The target is a DUF86 domain-containing protein from Enterococcus.

Target sequence: MEQKDKFSLTNIVIIIDEIRETVTKLGNSFFSFENDSDYQKSVAFSLTQVGEMIRHNLSDELKEKYADISWDHYRLFRNDLVHAYNTIDLKEIWYFVQNDLKPLEEYIRYILVEEQGR

Starting antibody Fv, numbered sequentially along each chain: VH: EVQLVESGGGLVQPGGSLRLSCATSGYTSEADSTHWVRQAPGKGLEWVASIIPYDGDTNYNQRFKGRFTISLDKSKRTAYLQMNSLRAEDTAVYYCASTKWFYIEYWGQGTLVTVSS VL: DIQMTQSPSSLSASVGDRVTITCRASQSLYRLGKDFLHWYQQKPGKAPKVLISYASKLQSGVPSRFSGSGSGTDFTLTISSLQPEDFATYYCQHGLFSTFTFGQGTKVEIK

Computed backbone of the complex, before any changes:
Amino acid sequence: MEQKDKFSLTNIVIIIDEIRETVTKLGNSFFSFENDSDYQKSVAFSLTQVGEMIRHNLSDELKEKYADISWDHYRLFRNDLVHAYNTIDLKEIWYFVQNDLKPLEEYIRYILVEEQGR
Amino acid sequence: EVQLVESGGGLVQPGGSLRLSCATSGYTSEADSTHWVRQAPGKGLEWVASIIPYDGDTNYNQRFKGRFTISLDKSKRTAYLQMNSLRAEDTAVYYCASTKWFYIEYWGQGTLVTVSS
Amino acid sequence: DIQMTQSPSSLSASVGDRVTITCRASQSLYRLGKDFLHWYQQKPGKAPKVLISYASKLQSGVPSRFSGSGSGTDFTLTISSLQPEDFATYYCQHGLFSTFTFGQGTKVEIK
Repeated sequence: MEQKDKFSLTNIVIIIDEIRETVTKLGNSFFSFENDSDYQKSVAFSLTQVGEMIRHNLSDELKEKYADISWDHYRLFRNDLVHAYNTIDLKEIWYFVQNDLKPLEEYIRYILVEEQGR
Repeated sequence: EVQLVESGGGLVQPGGSLRLSCATSGYTSEADSTHWVRQAPGKGLEWVASIIPYDGDTNYNQRFKGRFTISLDKSKRTAYLQMNSLRAEDTAVYYCASTKWFYIEYWGQGTLVTVSS
Repeated sequence: DIQMTQSPSSLSASVGDRVTITCRASQSLYRLGKDFLHWYQQKPGKAPKVLISYASKLQSGVPSRFSGSGSGTDFTLTISSLQPEDFATYYCQHGLFSTFTFGQGTKVEIK
């Protein structure tokens, strides 16, 4: 595994933890998220960082080897955030926060363990 | 290719204990979890427990109320299922199984446990 | 804590019939841009084998008459033209790293 891939995967985990801390501090409900623009901005910025790392920093070789998830799902999601900054669907963001964060972290841990043996 | 071979099944009285073994051969990684899945006669598949080698994390089906314990001896490449306080309803074929891609890819042949007086 | 319900519990069909089996999950199985729902076939006296992963991906060596569809909570296994070797029990399954859950199974019998 390239050193760039290891660095990016590790940083994605860090960003996921930051999102979880934000959810704990500001409220684990769509009502809290929908009614707090600072909450929305914090989560959107973090998700943009995750999308950037997936698009620019993870190698195509890694993505081809570990295709149990759709890496394009996150690349396209990041594109929507960048291009539709005032029309972002808050329900789509909240779905990601509620449904994808933990499984994504678990899959990244799986990749990091698999690649330890080189 | 990965091969899984269960052993330790047999006849046991209610209230007794039994330890099943699952020997693994072929290449495996510490990320590949080992599972026990059982099937009572004429019934469906029931997931029992799993263990992940890289951190020893275990998970259990709550139906067994702490009576079953999964463990792993990495040096012997052998997983175990310790079954205590056995009941007639625990009569089943017990499969050892291995995941590689978030679904079960490799299955053993199964070992029969019969709980009867 | 996801419950998996298959329908029907059993069915009788003739060789050449189109067979449809459904699986419903108590909550969405869509994660990470994929549906984490898998289909298995089990013949009498044998261990199960995986047919379809991630709702629709056909496993190596599985005939093209098998297909999977659906997303979220509702999934379908279809056999387009039933063959004699397809009389078996079929299971849906959900699992990530932490826990696994099987449907109760669907037995496909010869009519």

All structures and binding outcomes here are computer predictions, not measurements.

The first mutant is heavy A31G + heavy F102R. A31, in CDR-H1, packs against target Y110 and V113, and F102, in CDR-H3, against target Y107. The predicted binding outlook is positive, and this becomes the parent sequence. G31 only grazes its neighbours, R102 forms a salt bridge with target E106, and heavy D32 gains a hydrogen bond to target Y110. The charge pair may help, and glycine may let the loop settle closer, but their effects cannot be separated.

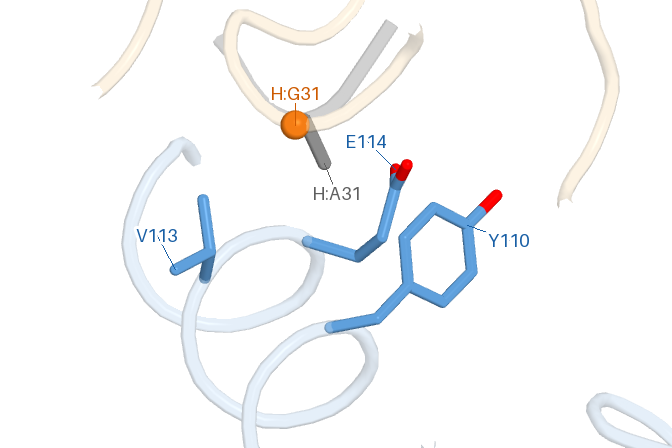
Heavy A31G beside target Y110, V113 and E114, with the old side chain gray, the new one orange and target residues blue. Dashes in these pictures mark polar contacts in a single prediction; the description keeps to bonds found in a majority of the models.

Next is heavy Y54M + heavy W101M. Y54, in CDR-H2, rests on target V113, while W101 spans target D68, E106, Y107 and Y110. With these changes, predicted binding weakens sharply, and the parent sequence stays. The model finds no reliable pose. Flexible methionine probably cannot replace a broad ring, particularly one as well surrounded as W101.

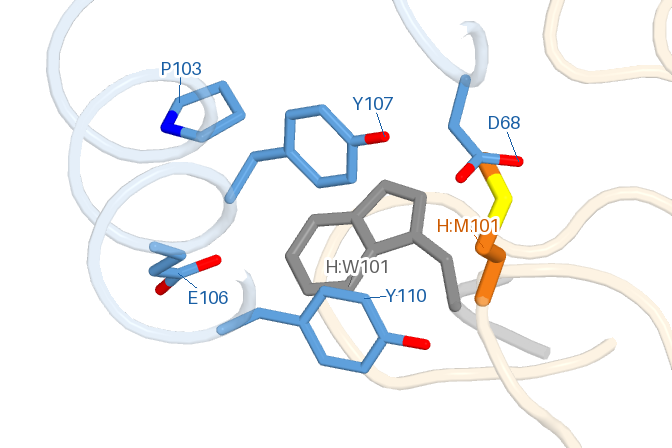
Heavy W101M laid onto the parent's pose, near target D68, E106, Y107 and Y110.

In heavy S29R + light G33N, the serine being replaced hydrogen-bonds to target E114, and the CDR-L1 glycine lies just within reach of target S70 and H73. Modelled binding under this pair is severely impaired, so neither change is kept. There is no dependable placement to inspect. The loop may need glycine's small size or backbone freedom, though either change could be responsible.

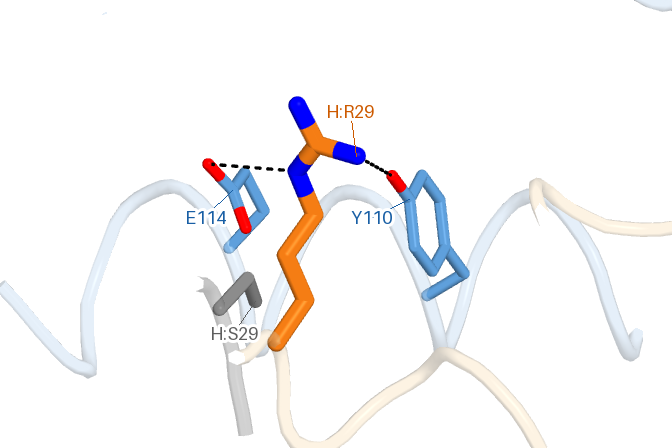
Heavy S29R with target Y110 and E114.

Heavy G31I + light F36L alters two marginal contacts: G31 brushes target Y110 and V113, and F36 brushes target D68. Predicted affinity, relative to the parent sequence, decreases greatly, and the mutant is dropped. Its pose is uncertain. Branched isoleucine could crowd the target helix, and F36 could be supporting its own loop.

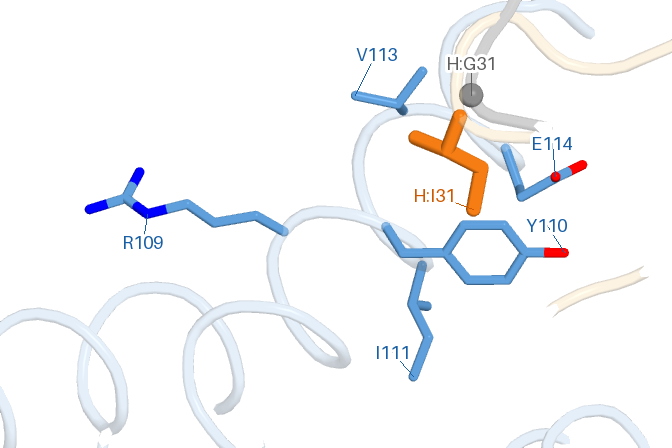
Heavy G31I laid onto the parent's pose, beside target Y110, V113 and E114.

Light F36T + light F97M replaces the ring at the edge of target D68 and a CDR-L3 ring that now lies against target P103. The computed binding outlook is negative, and the parent sequence is retained. T36 makes no consistent contact, M97 packs on target Y110, and light L96 takes up P103. The heavy D32 hydrogen bond to Y110 and the heavy R102 salt bridge both disappear, suggesting that light-chain changes can shift the heavy chain's fit.

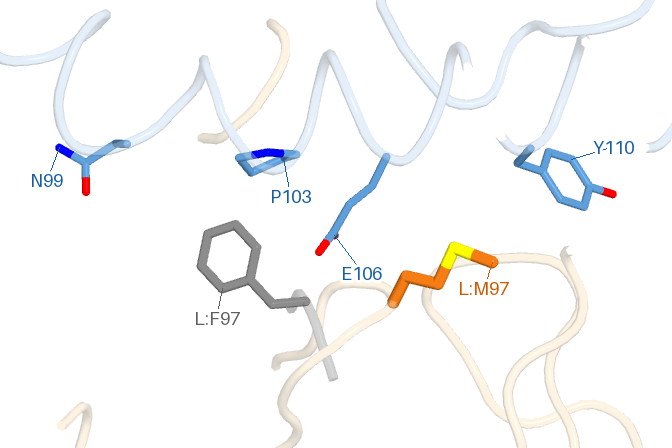
Light F97M among target N99, P103, E106 and Y110.

The next mutant is heavy D32M + light K34N. D32 hydrogen-bonds to target Y110 but sits near the like charge of target E114. K34 hydrogen-bonds to the backbone of target A67 and lies along D68, I69 and S70. With this pair, predicted binding weakens greatly, and the parent sequence stands. No convincing pose emerges. Any relief of repulsion may be outweighed by losing the D32 hydrogen bond, or by short, polar asparagine covering the target loop poorly.

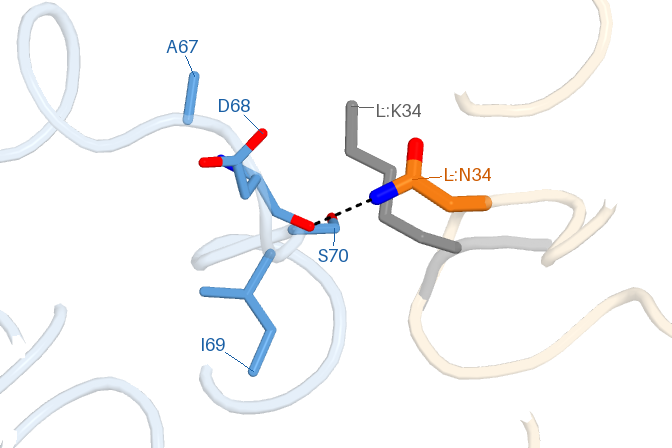
Light K34N beside target A67, D68, I69 and S70.

Light Y30H + light Y54M changes two tyrosines. Y30 packs on target H73 and makes a backbone hydrogen bond to target Y95, while Y54, in CDR-L2, both packs on and hydrogen-bonds to target D68. Binding under these changes is predicted to be badly impaired, and both are discarded. The complex cannot be placed with confidence. Histidine offers a smaller, more polar ring, and methionine has no hydroxyl for D68; either could matter.

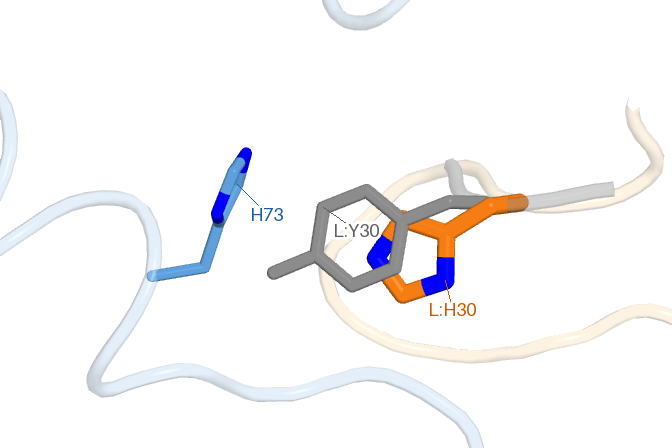
Light Y30H next to target H73.

Heavy S29R + light K34L revisits the serine bonded to target E114 and the lysine lying along target A67 to S70. Computed affinity increases over the parent sequence, and this mutant replaces it. R29 packs against E114, with no salt bridge evident. L34 gives up the A67 hydrogen bond but keeps the packing on D68, I69 and S70. Since leucine is accepted where asparagine was not, nonpolar coverage may be what counts here, although each came with another change. The tolerance of S29R also points to light G33N as the earlier problem.

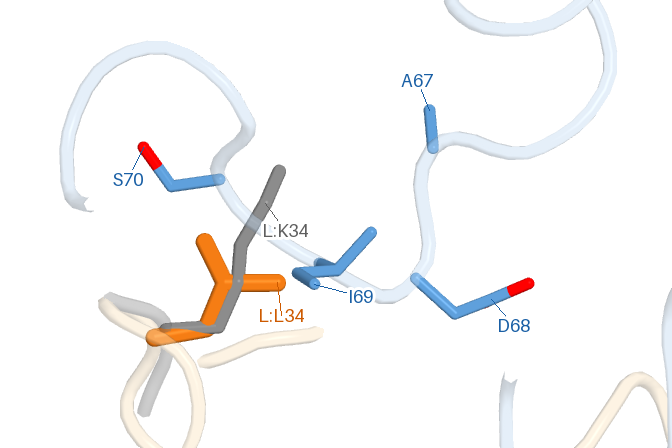
Light K34L against target A67, D68, I69 and S70.

In heavy Y27N + light Y54F, the first tyrosine just reaches target E114, and the second holds target D68 by packing and a hydrogen bond. The predicted binding outlook is strongly negative, so the parent sequence is unchanged. The pose is unresolved. Phenylalanine keeps the ring but cannot donate a hydrogen bond to D68, a plausible cause, though losing Y27 might also unsettle CDR-H1.

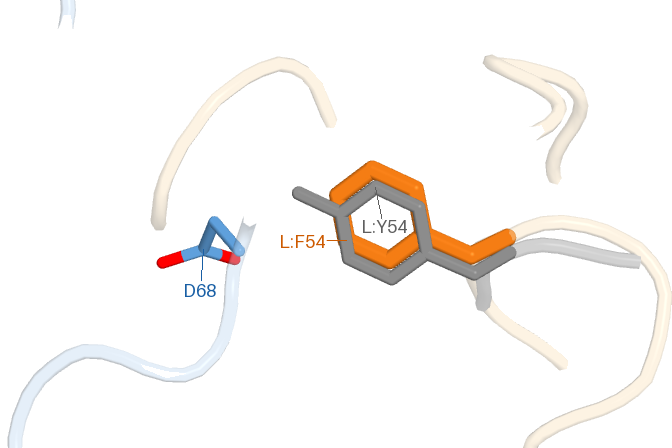
Light Y54F laid onto the parent's pose, beside target D68.

Heavy E30Q + light Y30F follows. In the parent sequence, heavy E30 makes a backbone hydrogen bond to target E114, and light Y30 makes one to target Y95. With these changes, predicted binding improves greatly, giving a new parent sequence. Both backbone bonds persist, and F30 packs against target H73 and Y95. Glutamine probably eases repulsion near E114, while a ring without its hydroxyl may seat better between the two target rings.

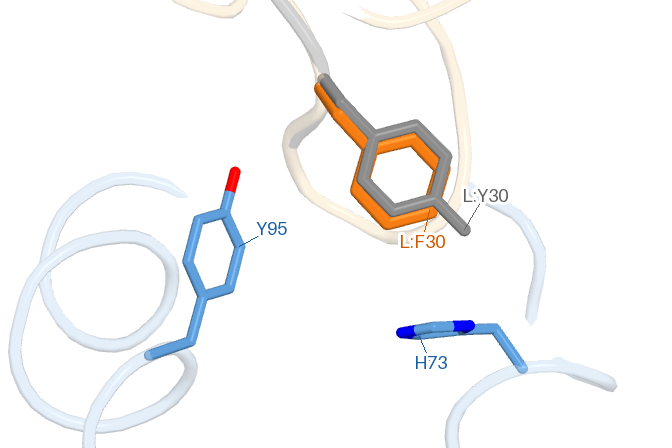
Light Y30F with target H73 and Y95.

Heavy G31L + light F30D replaces the glycine skimming target Y110 and V113 and the phenylalanine resting on target H73 and Y95. Modelled binding under this pair is heavily impaired, and it is not carried forward. No trustworthy pose is found. Leucine may be too large for its spot, and aspartate puts a small charged group where a ring was packing.

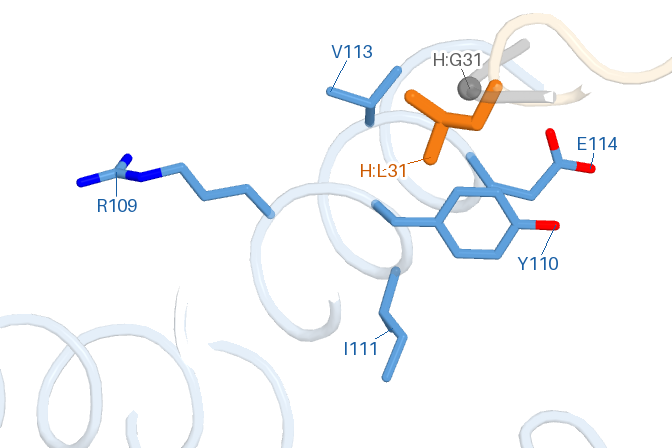
Heavy G31L laid onto the parent's pose, near target Y110, V113 and E114.

Heavy G31Y + light F30K alters the same two sites, facing target Y110 and V113 and target H73 and Y95. Predicted affinity falls far below that of the parent sequence, which stays. Y31 does pack on Y110, but heavy Q30 loses its backbone hydrogen bond to target E114. K30 retains the backbone bond to Y95 without the ring packing. Bulk at heavy 31 may push CDR-H1 out of position, and lysine seems a poor substitute for a flat ring.

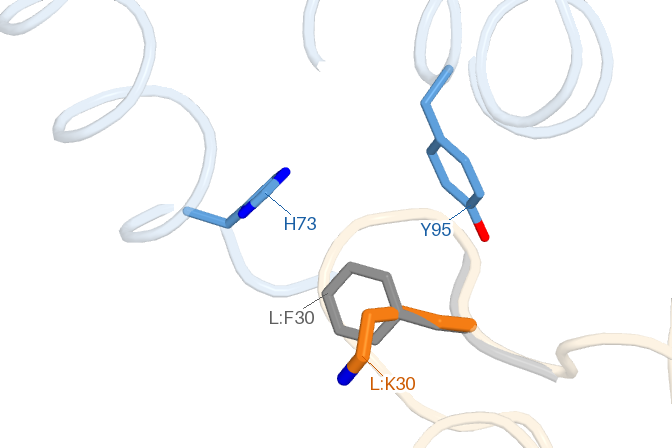
Light F30K with target H73 and Y95.

Light F36Y + light Y54F adds a hydroxyl to the ring grazing target D68 and removes the one hydrogen-bonded to it. The computed binding outlook is strongly negative, and the parent sequence is kept. Again the model cannot settle on a pose. A hydroxyl at 36 apparently cannot stand in for that of Y54, and may be disruptive itself.

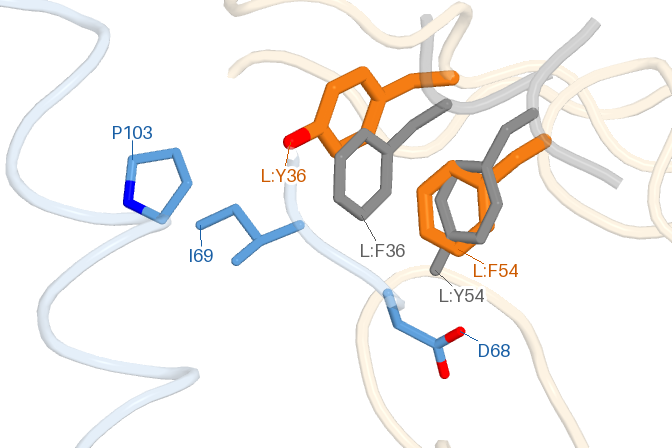
Light Y54F and light F36Y near target D68, I69 and P103.

Heavy R29S + heavy Q30E restores two starting residues, replacing the arginine that packs on target E114 and the glutamine whose backbone bonds to it. With this reversal, predicted binding weakens, and the parent sequence remains. S29 regains its hydrogen bond to E114, but E30 loses the backbone bond and only brushes target V113. The R29 and Q30 pair therefore contributes, probably by making the loop less negative beside E114.

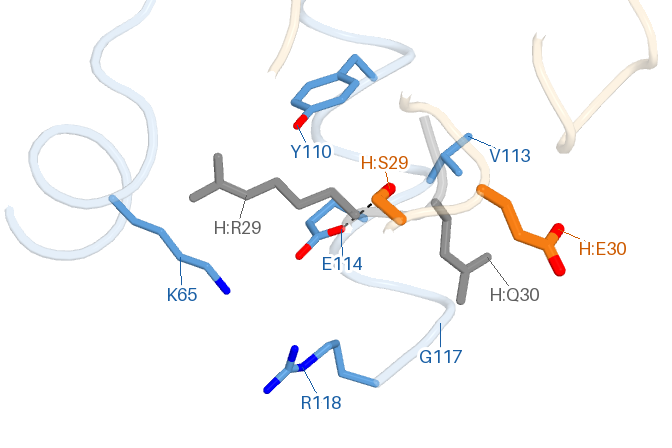
Heavy R29S and heavy Q30E near target Y110, V113 and E114.

The best design overall is the mutant made by heavy E30Q + light Y30F. It carries heavy S29R + E30Q + A31G + F102R and light Y30F + K34L, has a confidently modelled interface, and is predicted to bind far better than the start.

Final sequence: VH: EVQLVESGGGLVQPGGSLRLSCATSGYTRQGDSTHWVRQAPGKGLEWVASIIPYDGDTNYNQRFKGRFTISLDKSKRTAYLQMNSLRAEDTAVYYCASTKWRYIEYWGQGTLVTVSS VL: DIQMTQSPSSLSASVGDRVTITCRASQSLFRLGLDFLHWYQQKPGKAPKVLISYASKLQSGVPSRFSGSGSGTDFTLTISSLQPEDFATYYCQHGLFSTFTFGQGTKVEIK

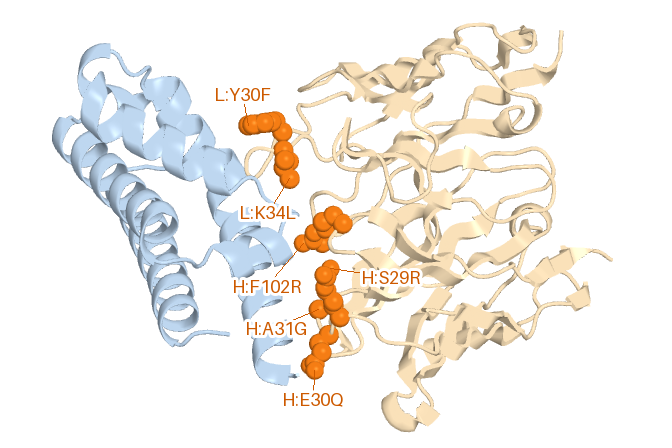
The whole final complex, with the target pale blue, the binder pale orange and side chains that differ from the start as orange spheres.

Because every mutant pairs two changes, preferences at single positions are inferences. Along the target helix from E106 to E114, the predictions favor positive or neutral partners for the glutamates: heavy R102 for E106, and heavy R29 and Q30 for E114, which also hydrogen-bonds to heavy Y27. They favor glycine at heavy 31, the heavy D32 hydrogen bond to target Y110, and broad rings at heavy W101 and heavy Y54, the latter over target V113.

At target D68, they favor the hydroxyl of light Y54, joined by a salt bridge from heavy K100, with light L34 covering target D68 to S70. Target H73 and Y95 suit a nonpolar ring at light 30. Light R31 and L32, never varied, hold target N99 and the patch around I69, P103 and L104.

The predictions argue against bulk at heavy 31, an acidic residue at heavy 30, charged or more polar residues at light 30, and any loss of the light Y54 hydroxyl. Light G33, F36 and F97 also look best left alone, since even residues that make little contact may shape the loops that carry the interface.